Interviewer: Acyl carrier protein from bacteria carries its phosphopantetheine arm on a conserved serine, and that serine sits in the site our 93-residue minibinder faces.

The target sequence is: MFEKICDMLVQQLDVNPDTITMDTNIVDDLGADSLDVVELIMALEDEYGVMITDEQATELTTVGAIARFLEAQGK

The starting binder is: SDEEEEARILAGLTPREAARYRLLLVFINHYGREILEMGDDEDPSSALRMFADALEYYREFLEKHRLPQARRNARSISKYYRAYLRRARRAAQ

The predicted pose of the binder on its target:
Amino acid sequence: MFEKICDMLVQQLDVNPDTITMDTNIVDDLGADSLDVVELIMALEDEYGVMITDEQATELTTVGAIARFLEAQGK
Amino acid sequence: SDEEEEARILAGLTPREAARYRLLLVFINHYGREILEMGDDEDPSSALRMFADALEYYREFLEKHRLPQARRNARSISKYYRAYLRRARRAAQ
């Protein structure tokens, strides 16, 4: 899961995957703006066939948070 | 009403466009509340940036799709924007 999320972040944000960890913050560490995060959330929904609630969308701020969310969805 | 016209226009958008609108408002409200509620000893930089970005994209979305702004959104955004300005002004000093 971690590696798949890193691949998506590289594709969406054009960042260096070597610096990404489970604690990496999408906004603070990778410099994503609000639209970048919106697009990432929509990409997660499309790729994994999940529905992300409004509350969950604001909680998916680190690579680890995204990984834990997807694992809870059985992915 | 503005709410009825908003609903009509939103129903005509693609699912992706509708999701973008929903999520921009989610982030405006989330980061706006965070800015309003933060203590003076907390670093507001990320919240300020995310709020300002989301608000800019939201306003562009309204213009692009000729959407009216629902009154409740206008009230909450006005409140959050005043809090944003206070924090931004303090940081400039």

Designer: That serine is target S34, beside a hydrophobic patch bordered by acidic residues. Binder helices 2 and 3 cover this surface. All structures and outcomes here are computed, and none is measured.

Interviewer: Binder D53, in helix 3, rests against the like-charged target D33. Could D53I boost binding?

Designer: No, it is predicted to reduce binding. Isoleucine still touches target D33, but binder Y57 loses its hydrogen bond and packing there, which may outweigh removing the repulsion.

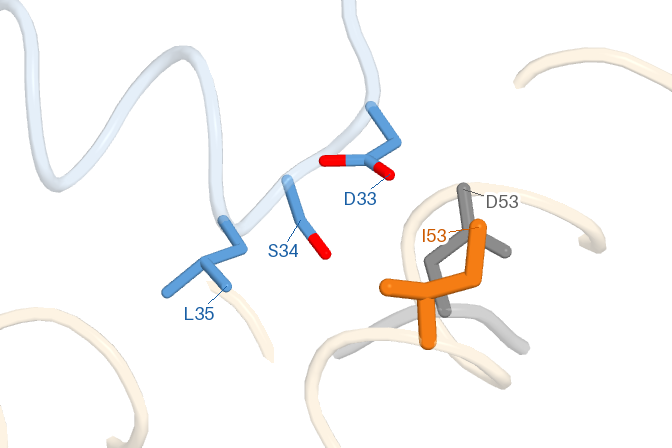
D53I near target D33, S34 and L35, with the old side chain gray, the new one orange and target residues blue. Only one of the repeated predictions is pictured each time, with dashes for its possible hydrogen bonds; only those that persist from model to model count as bonds in the text.

Interviewer: Binder A19, in helix 2, touches target M42. How would binding shift with A19R?

Designer: It isn't expected to shift, so alanine stays. Arginine keeps that contact, forms salt bridges with target E45 and D54, and hydrogen-bonds to the target I52 backbone. Binder R22 loses its own bridge to E45, perhaps offsetting the gain.

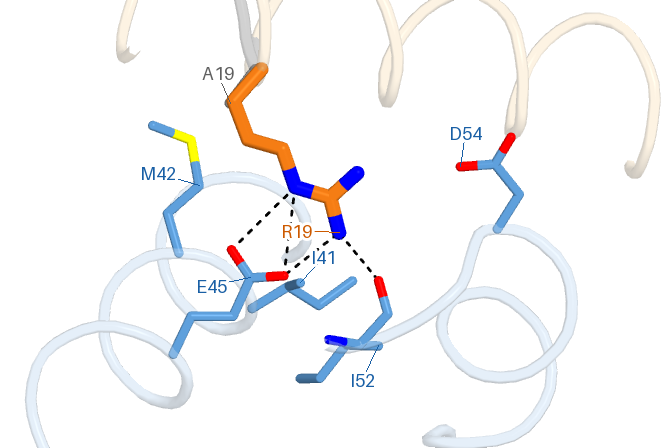
A19R among target M42, E45, I52 and D54.

Interviewer: Binder L62, in helix 3, has no lasting target contact. Your call on L62N: keep, cut or indifferent?

Designer: Indifferent; predicted binding is flat, and leucine stays. Asparagine doesn't engage the target either.

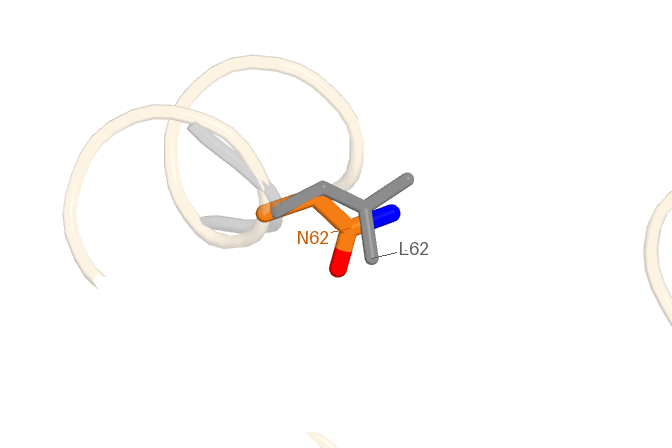
L62N, with no target residue close enough to draw.

Interviewer: Binder V26, in helix 2, leans on target D54. Could V26Y give a tighter hold?

Designer: No, a looser hold is predicted. Tyrosine spreads over target D54, E55 and T58, but binder A19 leaves target M42 and binder R22 loses target E45. The ring's bulk may displace the helix.

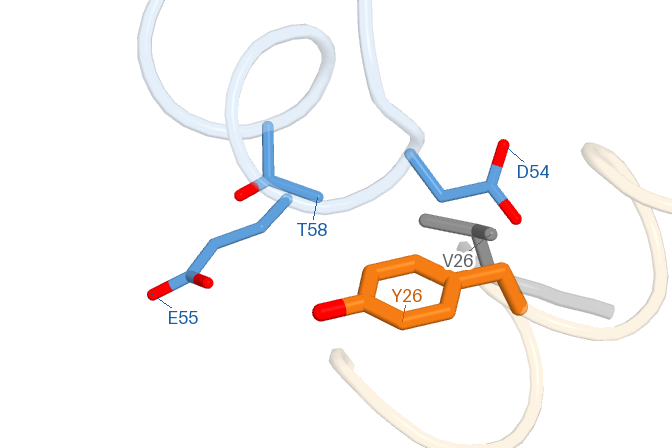
V26Y beside target D54, E55 and T58.

Interviewer: Binder F27, next along, contacts target V37, V38, I41, A57 and T58. Does the F27L design bind less or more avidly?

Designer: More avidly, by prediction, and it becomes the current lead. Leucine touches target S34 and V37, while binder L24 gains target V38 and binder M50 gains target V37. A smaller side chain may let both helices settle closer.

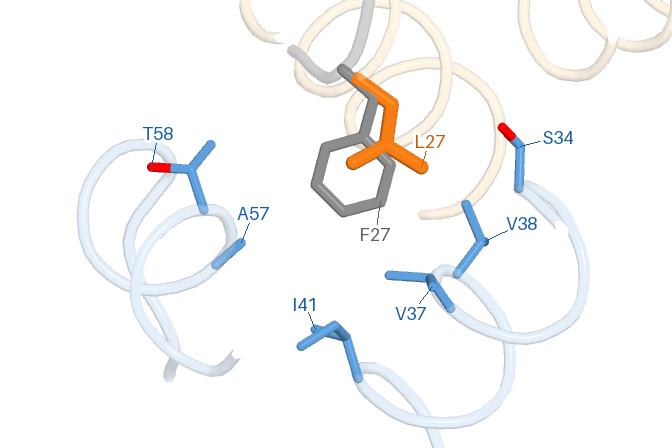
F27L with target S34, V37, V38, I41, A57 and T58.

Interviewer: Binder M50, in helix 3, now lies against target V27, D33, S34 and V37, its backbone hydrogen-bonding to S34. Say what M50R does.

Designer: It loosens the modelled interaction. Arginine keeps the backbone bond and bridges to target D28, but packs only against target V27. Charge seems a poor substitute for a snug fit around the serine.

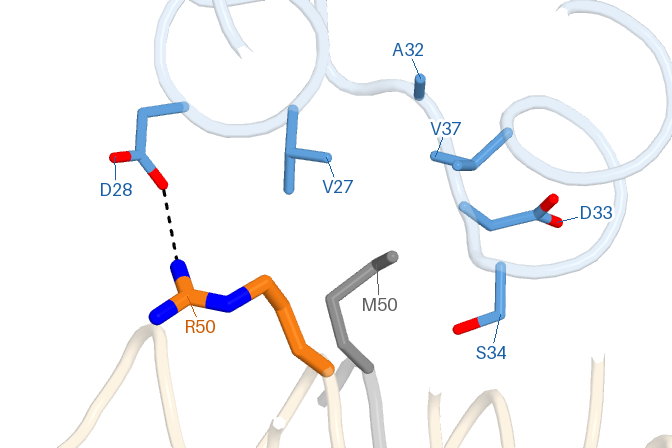
M50R near target V27, D28, D33, S34 and V37.

Interviewer: Binder R16, in helix 2, bridges to target E39 and touches target M42. Binder A54, in helix 3, bonds through its backbone to target S34. Could R16Q with A54G boost binding?

Designer: No, they are predicted to reduce it sharply. Only the bridge is missing at those positions, but binder R22 also loses target E45, I52 and D54. Lost charge or glycine's helix-loosening flexibility could be responsible; this design can't separate them.

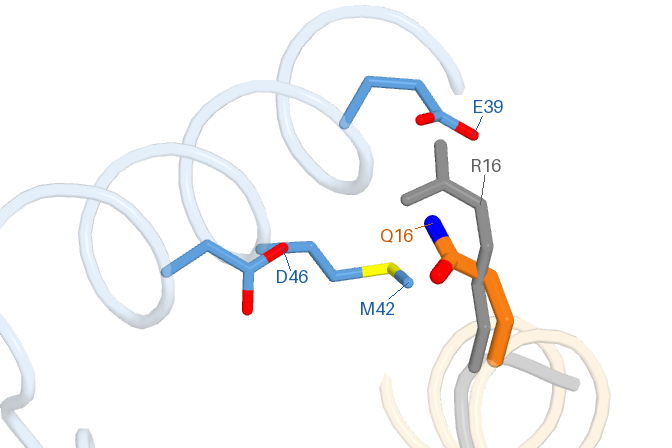
R16Q beside target E39, M42 and D46.

Interviewer: In binder helix 3, S46 hydrogen-bonds to target D28, and D53 remains near target D33. How would binding shift with S46T and D53S?

Designer: It is expected to strengthen, and both join the current lead. Threonine keeps the bond, while the new serine hydrogen-bonds to target S34's side chain and backbone, and binder A54 lets go. Trading repulsion for hydrogen bonds plausibly helps, though neither swap is isolated.

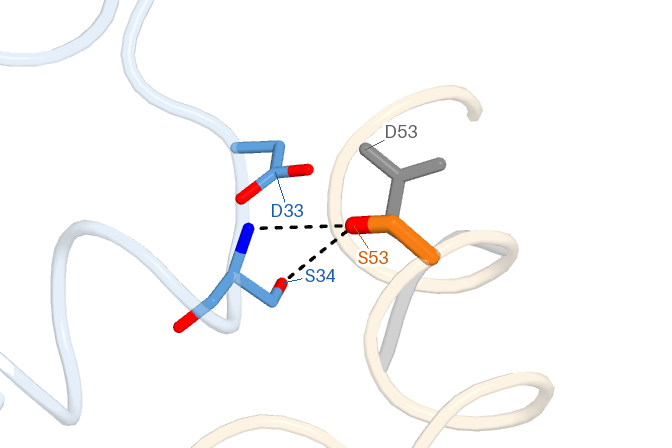
D53S beside target D33 and S34.

Interviewer: Binder R20, in helix 2, bridges to target E39 and touches target V38 and M42, while binder S53 holds target S34. Keep, cut or indifferent on R20Y with S53N?

Designer: Cut; predicted binding worsens greatly. Tyrosine meets target L35, V38 and M42 without the bridge, and asparagine only grazes target D33 and S34. Losing polar anchors on both helices may explain it.

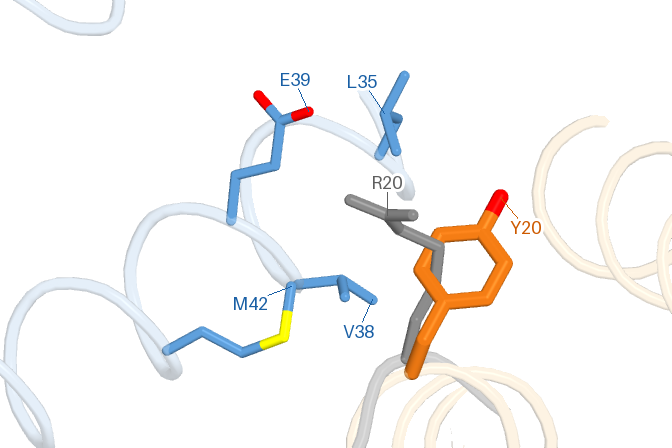
R20Y among target L35, V38, E39 and M42.

Interviewer: Binder R20 has that same bridge, and binder L27 touches target S34 and V37. Could R20A with L27F tighten the hold?

Designer: No, a far looser hold is expected. Alanine retains only target M42, and phenylalanine resumes its original contacts. Probably the missing bridge compounds the return of the bulky ring.

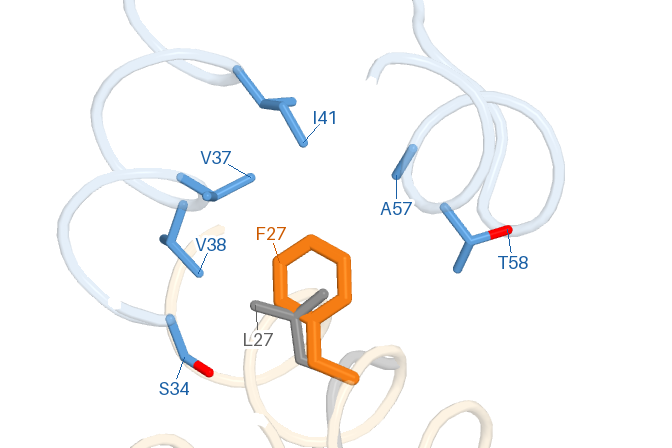
L27F with target S34, V37, V38, I41, A57 and T58.

Interviewer: Binder M50 covers target V27, D33 and S34. Binder Y57, further along helix 3, hydrogen-bonds to target D33 and touches it and L35. Does M50S with Y57M bind less or more avidly than the current lead?

Designer: Far less avidly, by prediction. No reliable binding arrangement emerges, so there are no new contacts to interpret. Both swaps may weaken the grip around target D33.

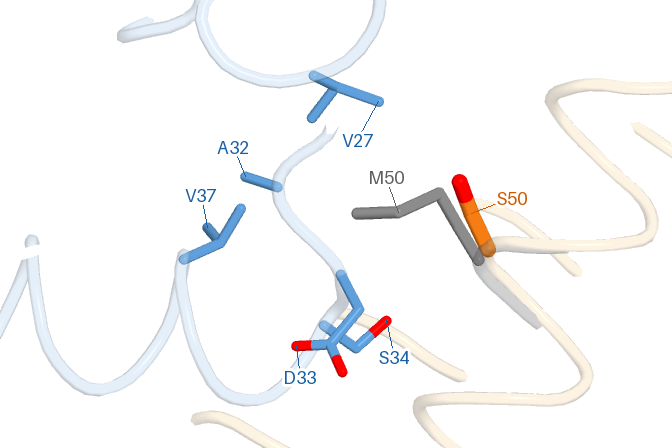
M50S laid onto the earlier design's pose, near target V27, D33 and S34.

Interviewer: Binder R49, in helix 3, hydrogen-bonds to the backbone of target V27 and A32. Say what R49E does.

Designer: It is predicted to loosen the interaction. Glutamate finds no steady partner, presumably because it cannot donate hydrogen bonds to backbone carbonyls and faces an acidic surface.

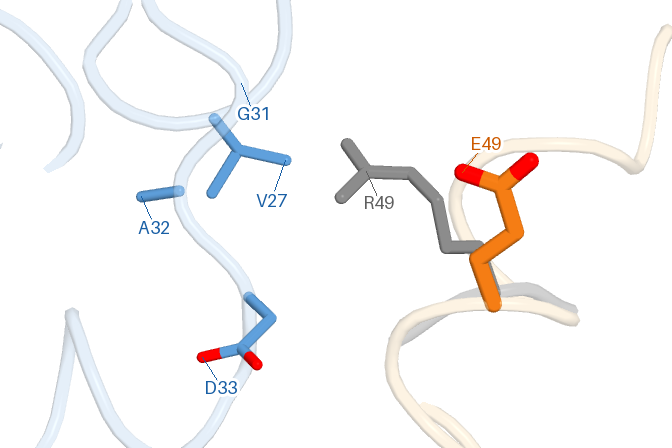
R49E near target V27, G31, A32 and D33.

Interviewer: Back to binder R20, on target V38, E39 and M42. Could R20Y alone boost binding?

Designer: No, predicted binding falls. Tyrosine gains target L35, apparently too little to repay the lost bridge to E39. The drop is smaller than with S53N included, suggesting that asparagine does its own harm.

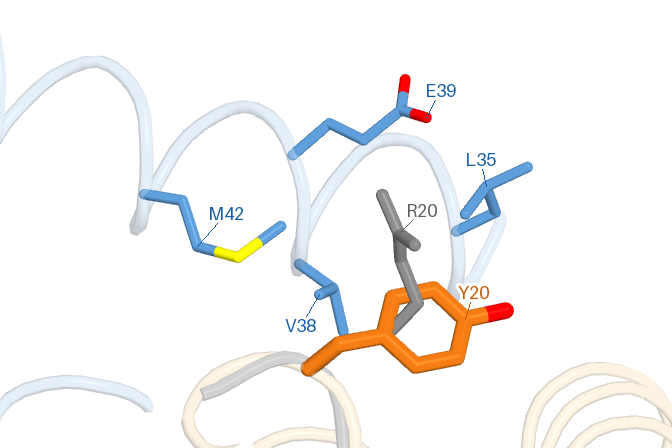
R20Y beside target L35, V38, E39 and M42.

Interviewer: Binder M50 and Y57 both contact target D33 and its neighbours. How would binding shift with M50Y and Y57M?

Designer: It is expected to weaken severely, and the binder can't be placed with confidence. Y57M is common to both designs changing this pair, but is never tried alone, so blame stays uncertain.

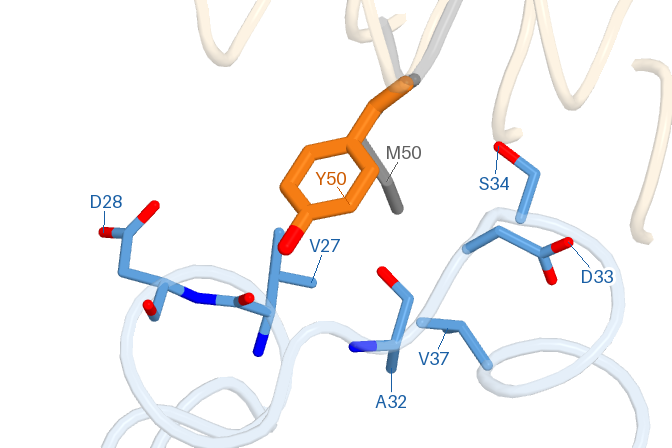
M50Y laid onto the earlier design's pose, near target V27, D33 and S34.

Interviewer: Binder T46 bonds to target D28, and binder M50 touches the adjacent target V27. Your call on T46K with M50Y?

Designer: Cut; predicted binding is much worse, again without a trustworthy placement. Binder Y57 is intact here, so a crowding ring at position 50 is one suspect, though lysine could also be responsible.

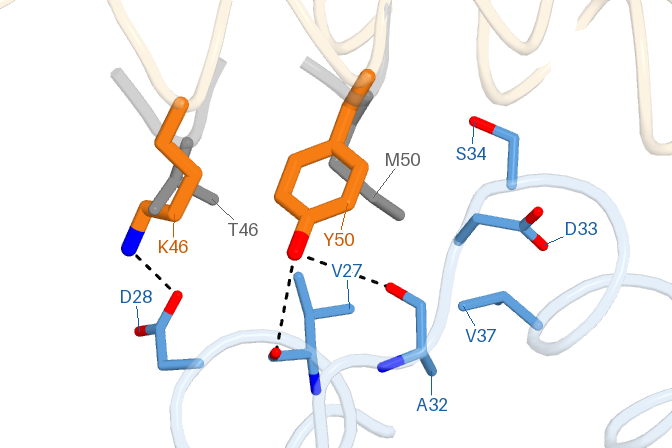
M50Y and T46K near target V27, D28, D33 and S34.

Interviewer: Binder A19 still touches target M42. Could A19R give the current lead a tighter hold?

Designer: Yes, a tighter hold is predicted, and the swap is kept. Arginine again reaches target M42, E45, D54 and the I52 backbone, now taking over all those polar contacts from binder R22. The intervening swaps may position it better, but the contacts don't clearly explain the changed outcome.

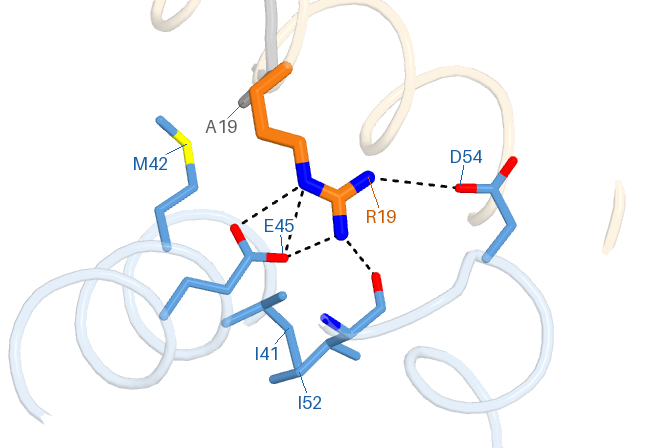
A19R with target M42, E45, I52 and D54.

Interviewer: Binder R82, in helix 4, has no regular target partner. Does R82E bind less or more avidly?

Designer: About equally, by prediction, so it isn't adopted. Glutamate makes no steady contact either, and is probably too distant for its charge to matter.

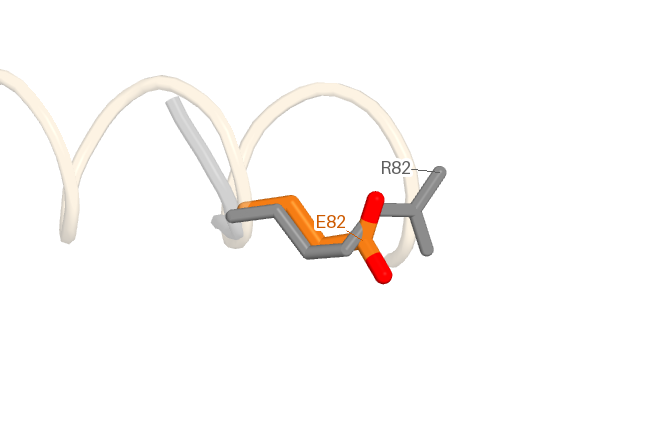
R82E, with no target residue near enough to show.

Interviewer: Binder M50 still sits against target V27, D33 and S34. Say what M50Q does.

Designer: Nothing notable; the modelled interaction holds, and methionine stays. Glutamine touches target V27 and D33, keeps the backbone bond and adds a hydrogen bond to target S34. Its similar length and flexibility probably preserve the fit.

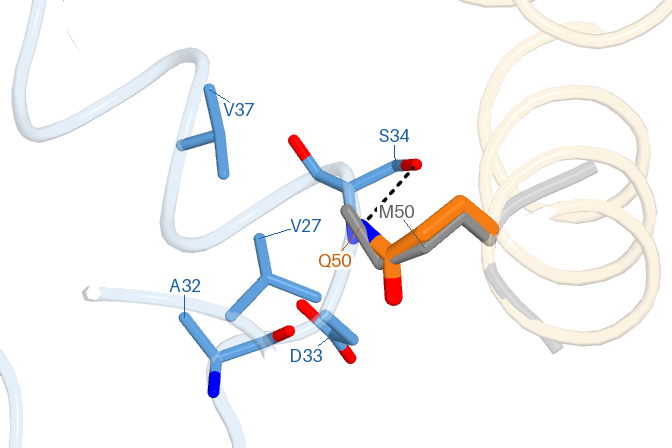
M50Q among target V27, D33, S34 and V37.

Interviewer: Binder L62 remains off the interface. Could L62N boost binding in the current lead?

Designer: No, predicted binding stays level, and the swap is left out. Asparagine again has no lasting target contact.

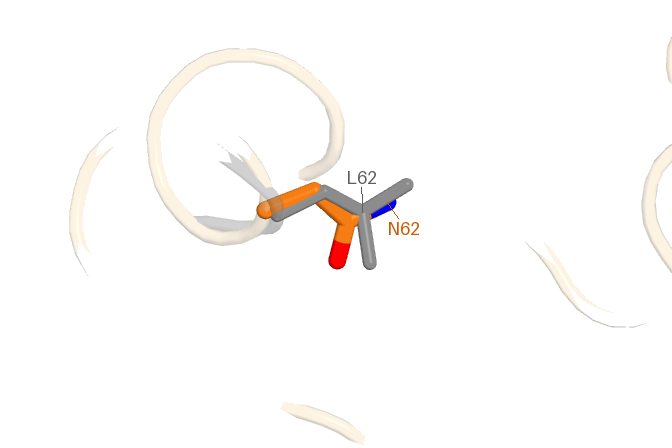
L62N, with no target residue in drawing range.

Interviewer: Which design comes out best overall?

Designer: The one carrying A19R, F27L, S46T and D53S. It is predicted to bind far better than the start, with a confidently modelled interface.

Its sequence is: SDEEEEARILAGLTPREARRYRLLLVLINHYGREILEMGDDEDPSTALRMFASALEYYREFLEKHRLPQARRNARSISKYYRAYLRRARRAAQ

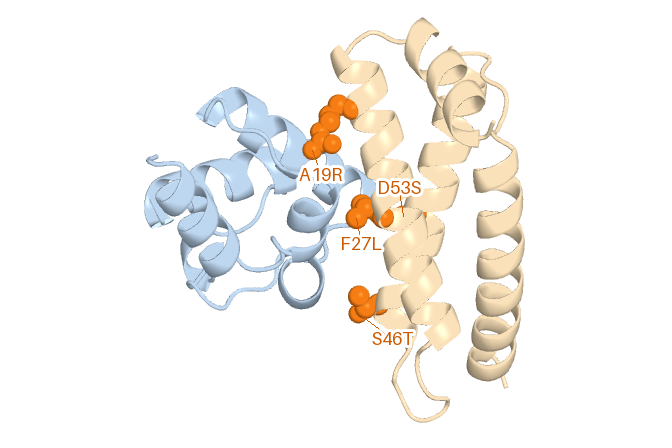
The final complex, with the target pale blue, the binder pale orange and side chains changed from the start as orange spheres.

Interviewer: So what does this target want from a binder?

Designer: On binder helix 2, the predictions favor arginines facing acids: R16 to target D46, R19 to target E45 and D54, and R20 to target E39. Beside them, binder L23, L24 and L27 cover the hydrophobic patch of target V37, V38, I41 and M42. Moderate aliphatic side chains fare better than aromatic rings at binder positions 26 and 27.

On helix 3, they favor a close, hydrogen-bonded fit around the target's serine. Binder T46 meets target D28, binder R49 holds the target backbone, and binder Y57 bonds to target D33. Binder position 53 appears to suit a small hydroxyl, and position 50 a flexible, uncharged chain such as methionine or glutamine.

The swaps at binder positions 62 and 82 make little predicted difference. The predictions argue against removing the arginines at binder positions 20 and 49, enlarging position 50, or adding bulk that gains contacts for one residue while costing its neighbours theirs.